# Comparing minibinder variants against antibiotic biosynthesis monooxygenase

Target, antibiotic biosynthesis monooxygenase: MISIGLYYDVIPGKEKEFEEVFNAVRSSLEGSKGFVSAILYRRVDKPNSYLIYSEWESLEDFKEFTRSRPFRDVTSNGRKILERTPYNKVYQLLNASDEG

Starting binder: SMRRRAKEKAAQAAMNLLFAMSQGLVNEEVERAVKEFLRAFREAEENPTEETYRRLEEASERLEEAIERAMQ

The two are predicted to dock like this:
């Protein structure tokens, strides 16, 4: 089982739009191969900072729904909903089926 | 089925969007496509019909295309 933390700082005032995107992600993923769960957390001390904590049966299942592509500098526009570049961390559950 | 296909396309588009947002890749075209996608998504949840799923699939594809263009 793989746990994935996705960390986002959202521009103040765009929190509702971000939360709607998360709800679409969770609802769309229900019943998908390898998806276990996704939960949205907000930092108590920085309410525009979010964590999406998700669980997947395997890293391959997660990668199937995410695509890494080379990203270049974003074309300038005045309408970003994120305050700074988010990042992710991938975690492996140590006490289950990983016998290595 | 139309429902399964639309849900799979929406999940892929939404995950790709989260990745694009993590790279700061949100321009005016992507922002517009996100709003259209979220509207289509809500309509399919509220009124699950062949037409609302078709619109969701189309909005999902447009969102992915907008993200792709933003990467170029």
């Amino acid at each position: 089982m793989i746990s994935i933390g996705l960390y986002y700082d959202v521009i103040p005032g765009k929190e509702k739009e971000f939360e709607e995107v998360f709800n679409a992600v969770r609802s769309s993923l229900e019943g998908s191969k390898g998806f276990v769960s996704a939960i949205l957390y907000r930092r108590v001390d920085k309410p525009n900072s979010y964590l999406i904590y998700s669980e997947w049966e395997s890293l391959e299942d997660f990668k199937e729904f995410t695509r890494s592509r080379p990203f270049r500098d974003v074309t300038s526009n005045g309408r970003k909903i994120l305050e700074r570049t988010p990042y992710n961390k991938v975690y492996q559950l140590l006490n289950a089926s990983d016998e290595g | 089925s139309m429902r399964r296909r639309a849900k799979e396309k929406a999940a892929q588009a939404a995950m790709n969007l989260l990745f694009a947002m993590s790279q700061g890749l949100v321009n005016e075209e992507v922002e517009r496509a996100v709003k259209e996608f979220l509207r289509a998504f809500r309509e399919a949840e509220e009124n699950p019909t062949e037409e609302t799923y078709r619109r969701l699939e189309e909005a999902s594809e447009r969102l992915e295309e907008a993200i792709e263009r933003a990467m170029q």

All structures and effects on binding described here were computed predictions, and none was measured.

## L18Y

With L18Y, the binder ended up with worse predicted binding than the starting design, which remained the current lead. On helix 1, L18 had rested against target Y8, V21 and V25. The tyrosine variant could not be placed reliably, perhaps because its larger, more polar side chain fitted this hydrophobic patch poorly.

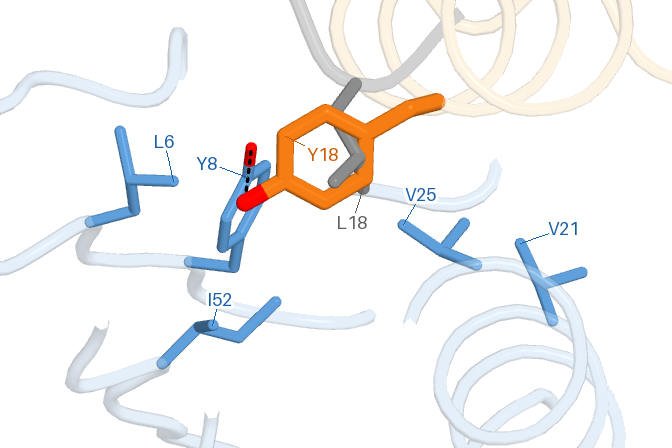
L18Y, with the old side chain gray, the new one orange, and target L6, Y8, V21, V25 and I52 blue. These views use one predicted model apiece and draw its polar contacts as dashes; the text counts only contacts that most of the models share.

## A20V

According to the structural model, A20V left binding essentially unaffected, and it was not kept. A20, on helix 1, had no consistent target contact to lose. The valine variant's pose was uncertain, so any new contacts could not be judged.

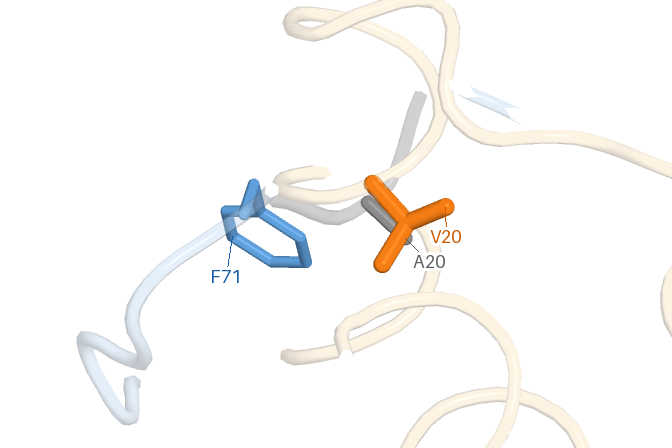
A20V overlaid on the earlier pose, near target F71.

## E28Q

With E28Q engineered in, the target was predicted to find the binder a much unchanged partner. Neither side chain at this helix 2 position steadily touched the target. The pose shifted and binder L38 lost contact with target V21, but the current lead stood.

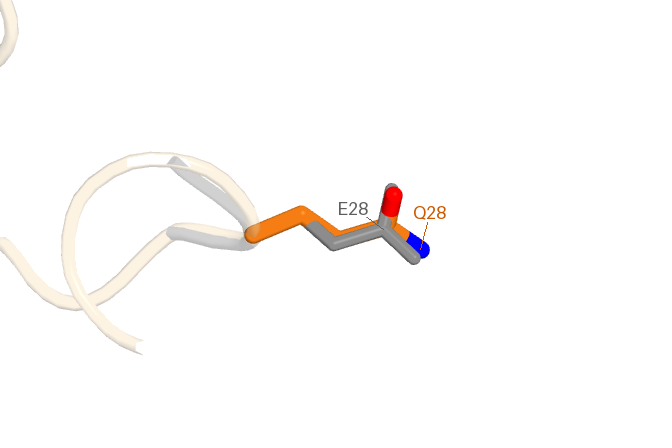
E28Q, with the old binder overlaid on the new pose and no target residue close enough to draw.

## K7Q

As for K7Q, the candidate was computed to bind about as well as before and was set aside. On helix 1, K7 had grazed target S27 and S28, while glutamine, in a shifted pose, brushed only S28. Such marginal contacts probably contributed little.

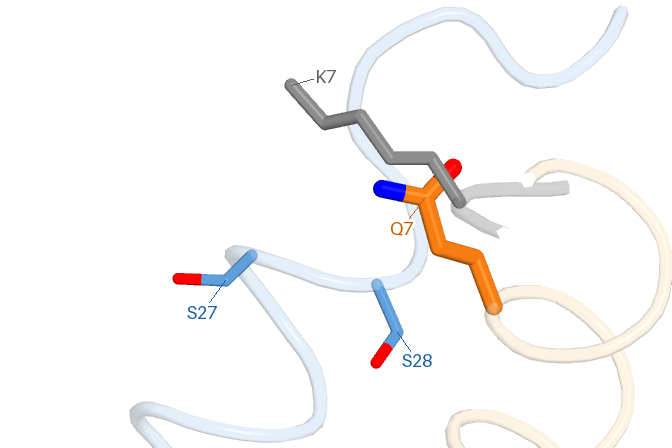
K7Q beside target S27 and S28.

## L18A

The model indicated that L18A decreased binding. Alanine removed most of the side chain that had met target Y8, V21 and V25, and no dependable pose emerged. Together with L18Y, this suggested a site suited to a medium-sized hydrophobic residue.

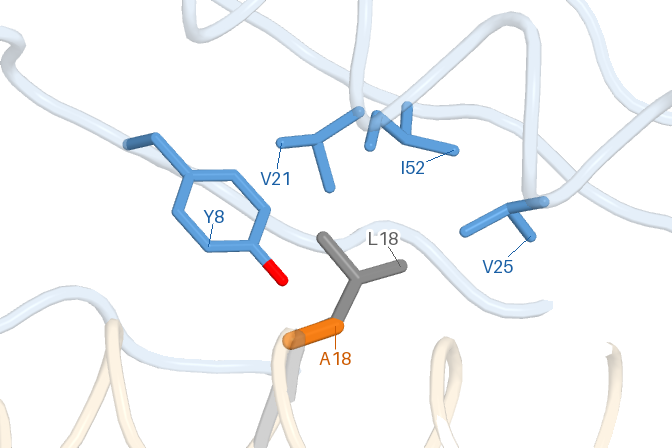
L18A overlaid on the earlier pose, with target Y8, V21, V25 and I52.

## M71L

Engineering in M71L gave the target a partner of similar predicted strength, so methionine stayed. On helix 3, M71 had skimmed target P70, F71 and R72. Leucine settled against P70, and binder F19 reached target T85, without evident benefit.

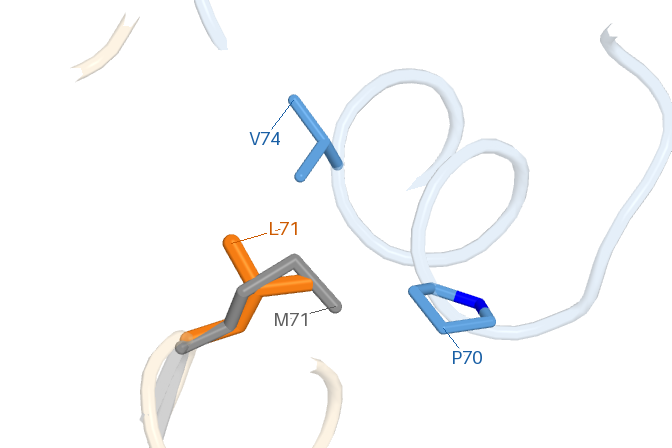
M71L near target P70 and V74, with the old binder overlaid on the new pose.

## A14W

After A14W, the binder ended up binding worse in the prediction. A14, on helix 1, had sat against target V25, and the tryptophan variant had no trustworthy placement. A bulky indole probably could not fit where a methyl group had.

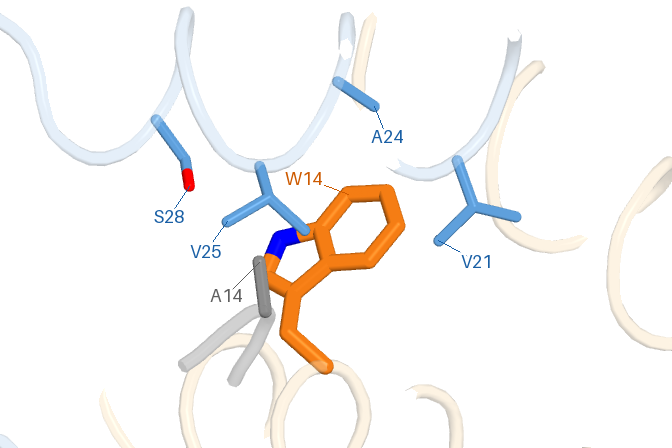
A14W among target V21, A24, V25 and S28.

## L17Y

According to the model, L17Y increased binding, and this candidate became the current lead. Leucine at this helix 1 position had contacted target V21. Tyrosine kept that contact while also lying against target E17 and hydrogen bonding to it. Its ring and hydroxyl plausibly suited this boundary between nonpolar and charged surface.

The pose also moved: binder M21 reached target K14, binder A11 left target S28, and binder A14 and L18 left target V25.

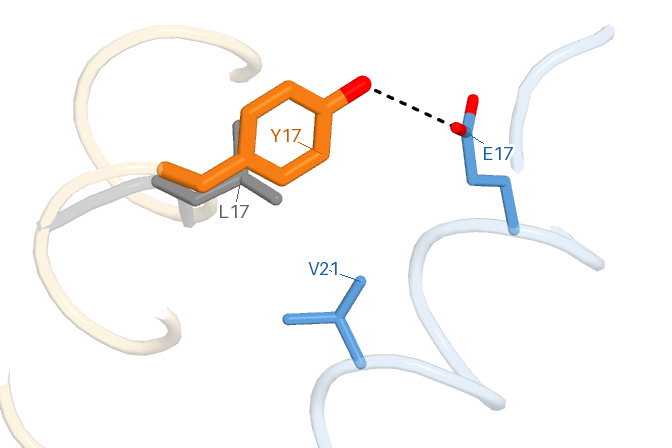
L17Y with target E17 and V21, the old binder overlaid on the new pose.

## M15K

With M15K built in, the target was expected to find the binder a looser partner. M15, on helix 1, had leaned on target F65, whereas the lysine variant's pose was unresolved. Burying a charge against nonpolar surface was the likely cost.

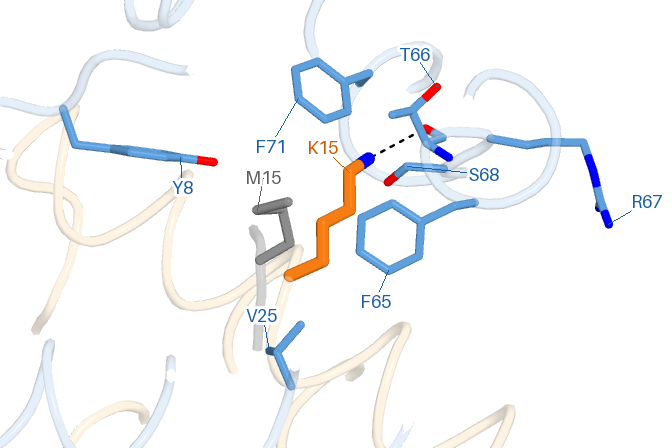
M15K and its target surroundings, including Y8, V25, F65 and F71.

## F19D

As for F19D, predicted binding ended up far better, and the mutation joined L17Y in the current lead. On helix 1, F19 had lain against target I81 and L82. Aspartate instead hydrogen bonded to target Y8 and touched target P86. Binder A11 and A14 regained target S28 and V25, respectively, and binder L18 reached target F22. Trading a bulky ring for a small hydrogen bond acceptor may have seated the whole helix better.

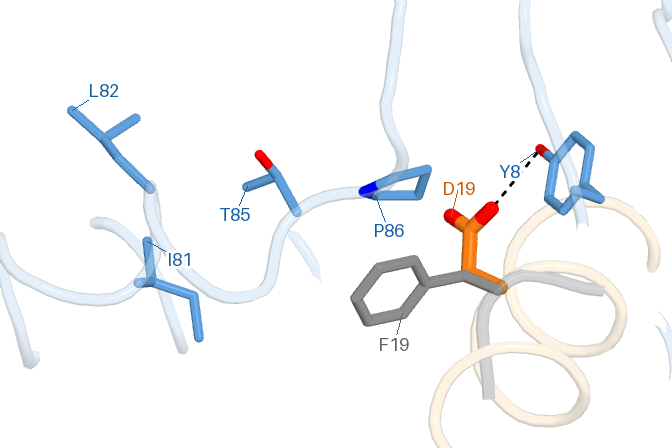
F19D with target Y8, I81, L82, T85 and P86.

## Y17V

In the structural model, Y17V sharply decreased binding. Valine still touched target V21 but gave up the hydrogen bond and packing with target E17. A new contact between binder V34 and that glutamate did not compensate. Since leucine had also ranked below tyrosine, hydrophobic contact alone seemed insufficient here.

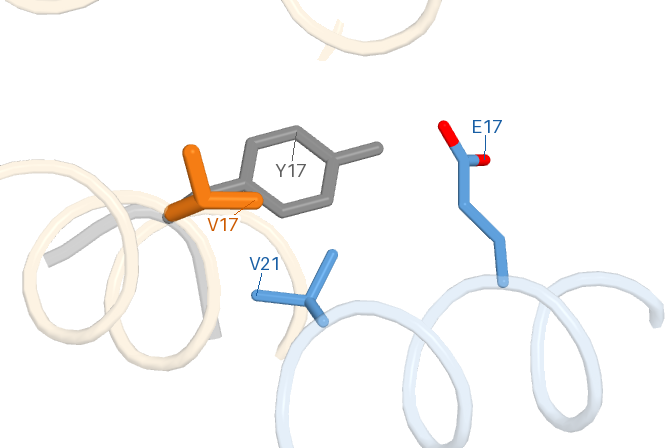
Y17V beside target E17 and V21.

## M15E

Once M15E was introduced, the target had a far looser predicted partner. In the current lead, M15 rested on target V25; with glutamate, the binder could not be positioned with confidence. Both charges had now fared worse, pointing to a need for nonpolar character.

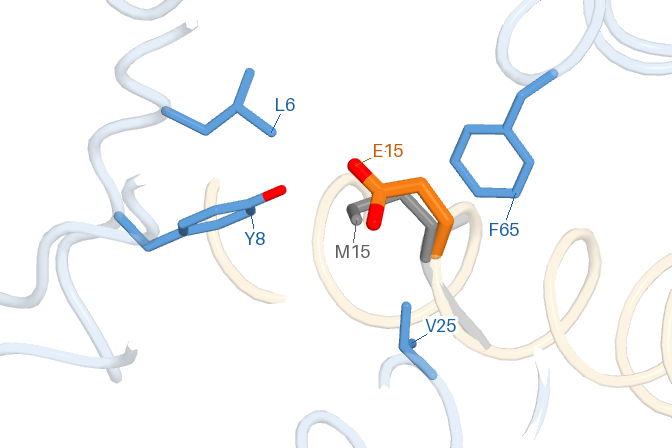
M15E among target L6, Y8, V25 and F65.

## L38A

With L38A, the binder came out far worse in computed binding. From helix 2, L38 had covered target E20 and V21, while alanine scarcely reached E20. That lost packing probably drove the decline. Elsewhere, binder Q12 lost its hydrogen bond to target S68, while binder D19 gained a salt bridge to target R84 and binder M21 met target V10.

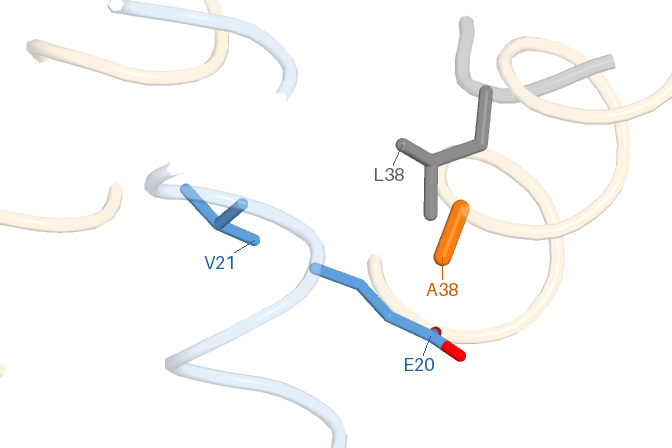
L38A opposite target E20 and V21.

## A11V

By the model's estimate, A11V decreased binding. On helix 1, A11 had nestled among target S28, L29 and F65, and valine lost F65. Binder K7, A14 and L18 also lost target S28, V25 and F22, respectively, although binder M21 gained target I11. The branched side chain may have wedged the helix away.

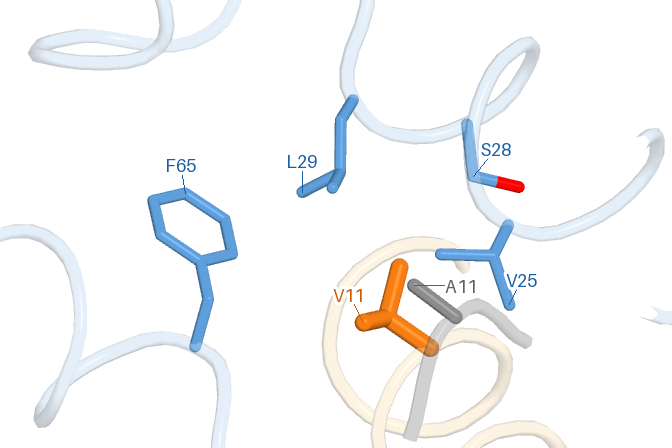
A11V among target V25, S28, L29 and F65.

## Q12D

Engineering in Q12D made the binder a far looser partner in the prediction. On helix 1, Q12 had lain against target F65 and hydrogen bonded to its backbone and to target S68. Aspartate instead formed a salt bridge with target R69, which binder M15 now touched too. Binder A11, A14 and L18 lost target S28, V25 and F22, respectively, suggesting that the new charge pair came at the expense of helix seating.

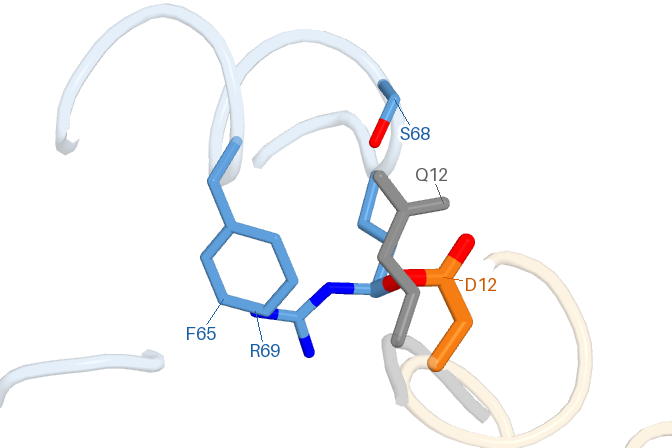
Q12D with target F65, S68 and R69.

## A10Y

As for A10Y, modelled binding ended up far worse. A10, on helix 1, had only grazed target S28, and the tyrosine variant yielded no reliable pose. Crowding was possible, but that faint contact did not explain so large a drop.

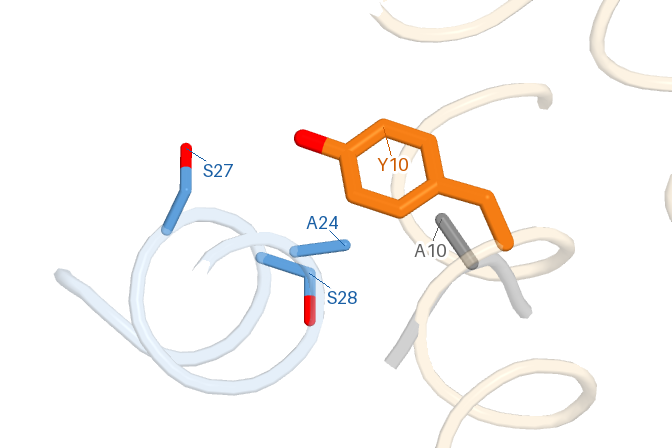
A10Y near target A24, S27 and S28.

## F41L

According to the model, F41L left binding roughly unaffected, and it was not carried forward. On helix 2, F41 had spanned target A24 and S27, while leucine retained only A24. Binder Q12 lost its hydrogen bond to target S68 and binder L38 lost target V21, so those interactions appeared dispensable here.

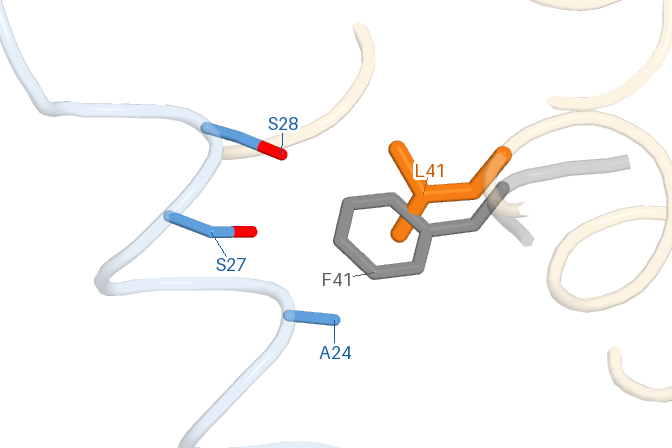
F41L beside target A24, S27 and S28.

## E8M

With E8M engineered in, the target was predicted to find the binder a tighter partner, and the mutation was kept. On helix 1, E8 had hardly reached target S32. Methionine lay against target F65, probably extending the hydrophobic patch formed by binder A11 and M15. Binder Q12 again lost its hydrogen bond to target S68.

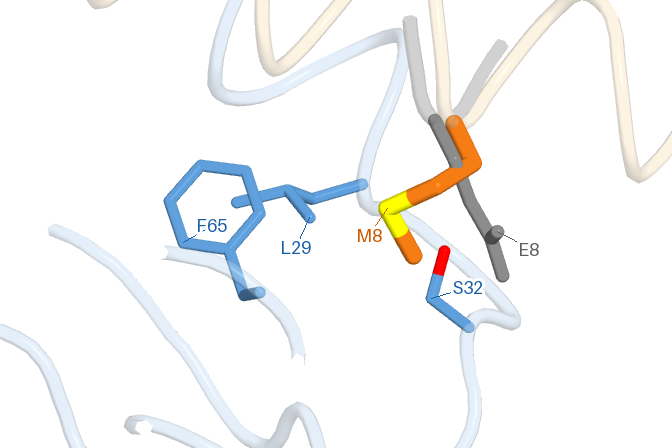
E8M with target L29, S32 and F65.

## What this target wants from a binder

The best candidate combined E8M, L17Y and F19D. It had a confidently modelled interface and far better predicted binding than the starting design.

Final binder: SMRRRAKMKAAQAAMNYLDAMSQGLVNEEVERAVKEFLRAFREAEENPTEETYRRLEEASERLEEAIERAMQ

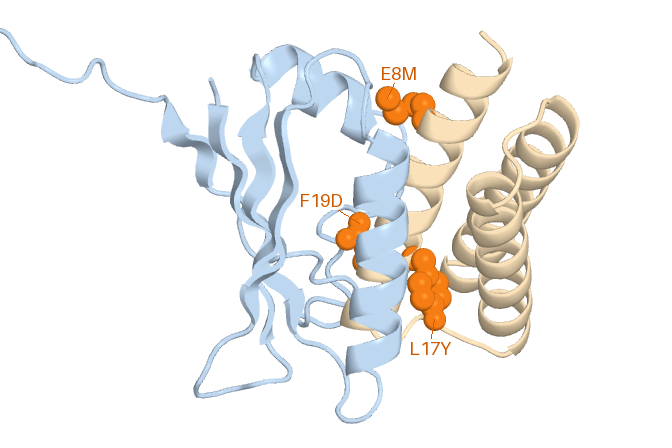
The final complex, with the target pale blue, the binder pale orange, and the E8M, L17Y and F19D side chains as orange spheres.

The predictions favored a closely seated helix 1 with a nonpolar face. Flexible methionines at binder positions 8 and 15 met target F65, while binder L18 fitted among target Y8, F18, V21 and F22. Alanine was preferred at binder positions 10, 11 and 14 over the larger residue tried at each.

Around that face, they favored well-placed polar groups: binder Y17 hydrogen bonding to target E17, binder Q12 to the backbone of target F65, and binder D19 to target Y8. In the final complex, that aspartate also formed a salt bridge with target R69. On helix 2, position 38 benefited from leucine's reach toward target E20 and V21. Binder positions 7, 28, 41 and 71 tolerated the substitutions tried, as did position 20, though with an uncertain pose.

The changes to avoid in the binder, going by these predictions, were a charge at 15, extra bulk at 10, 11 or 14, alanine or tyrosine at 18, and shorter side chains at 12, 17 or 38.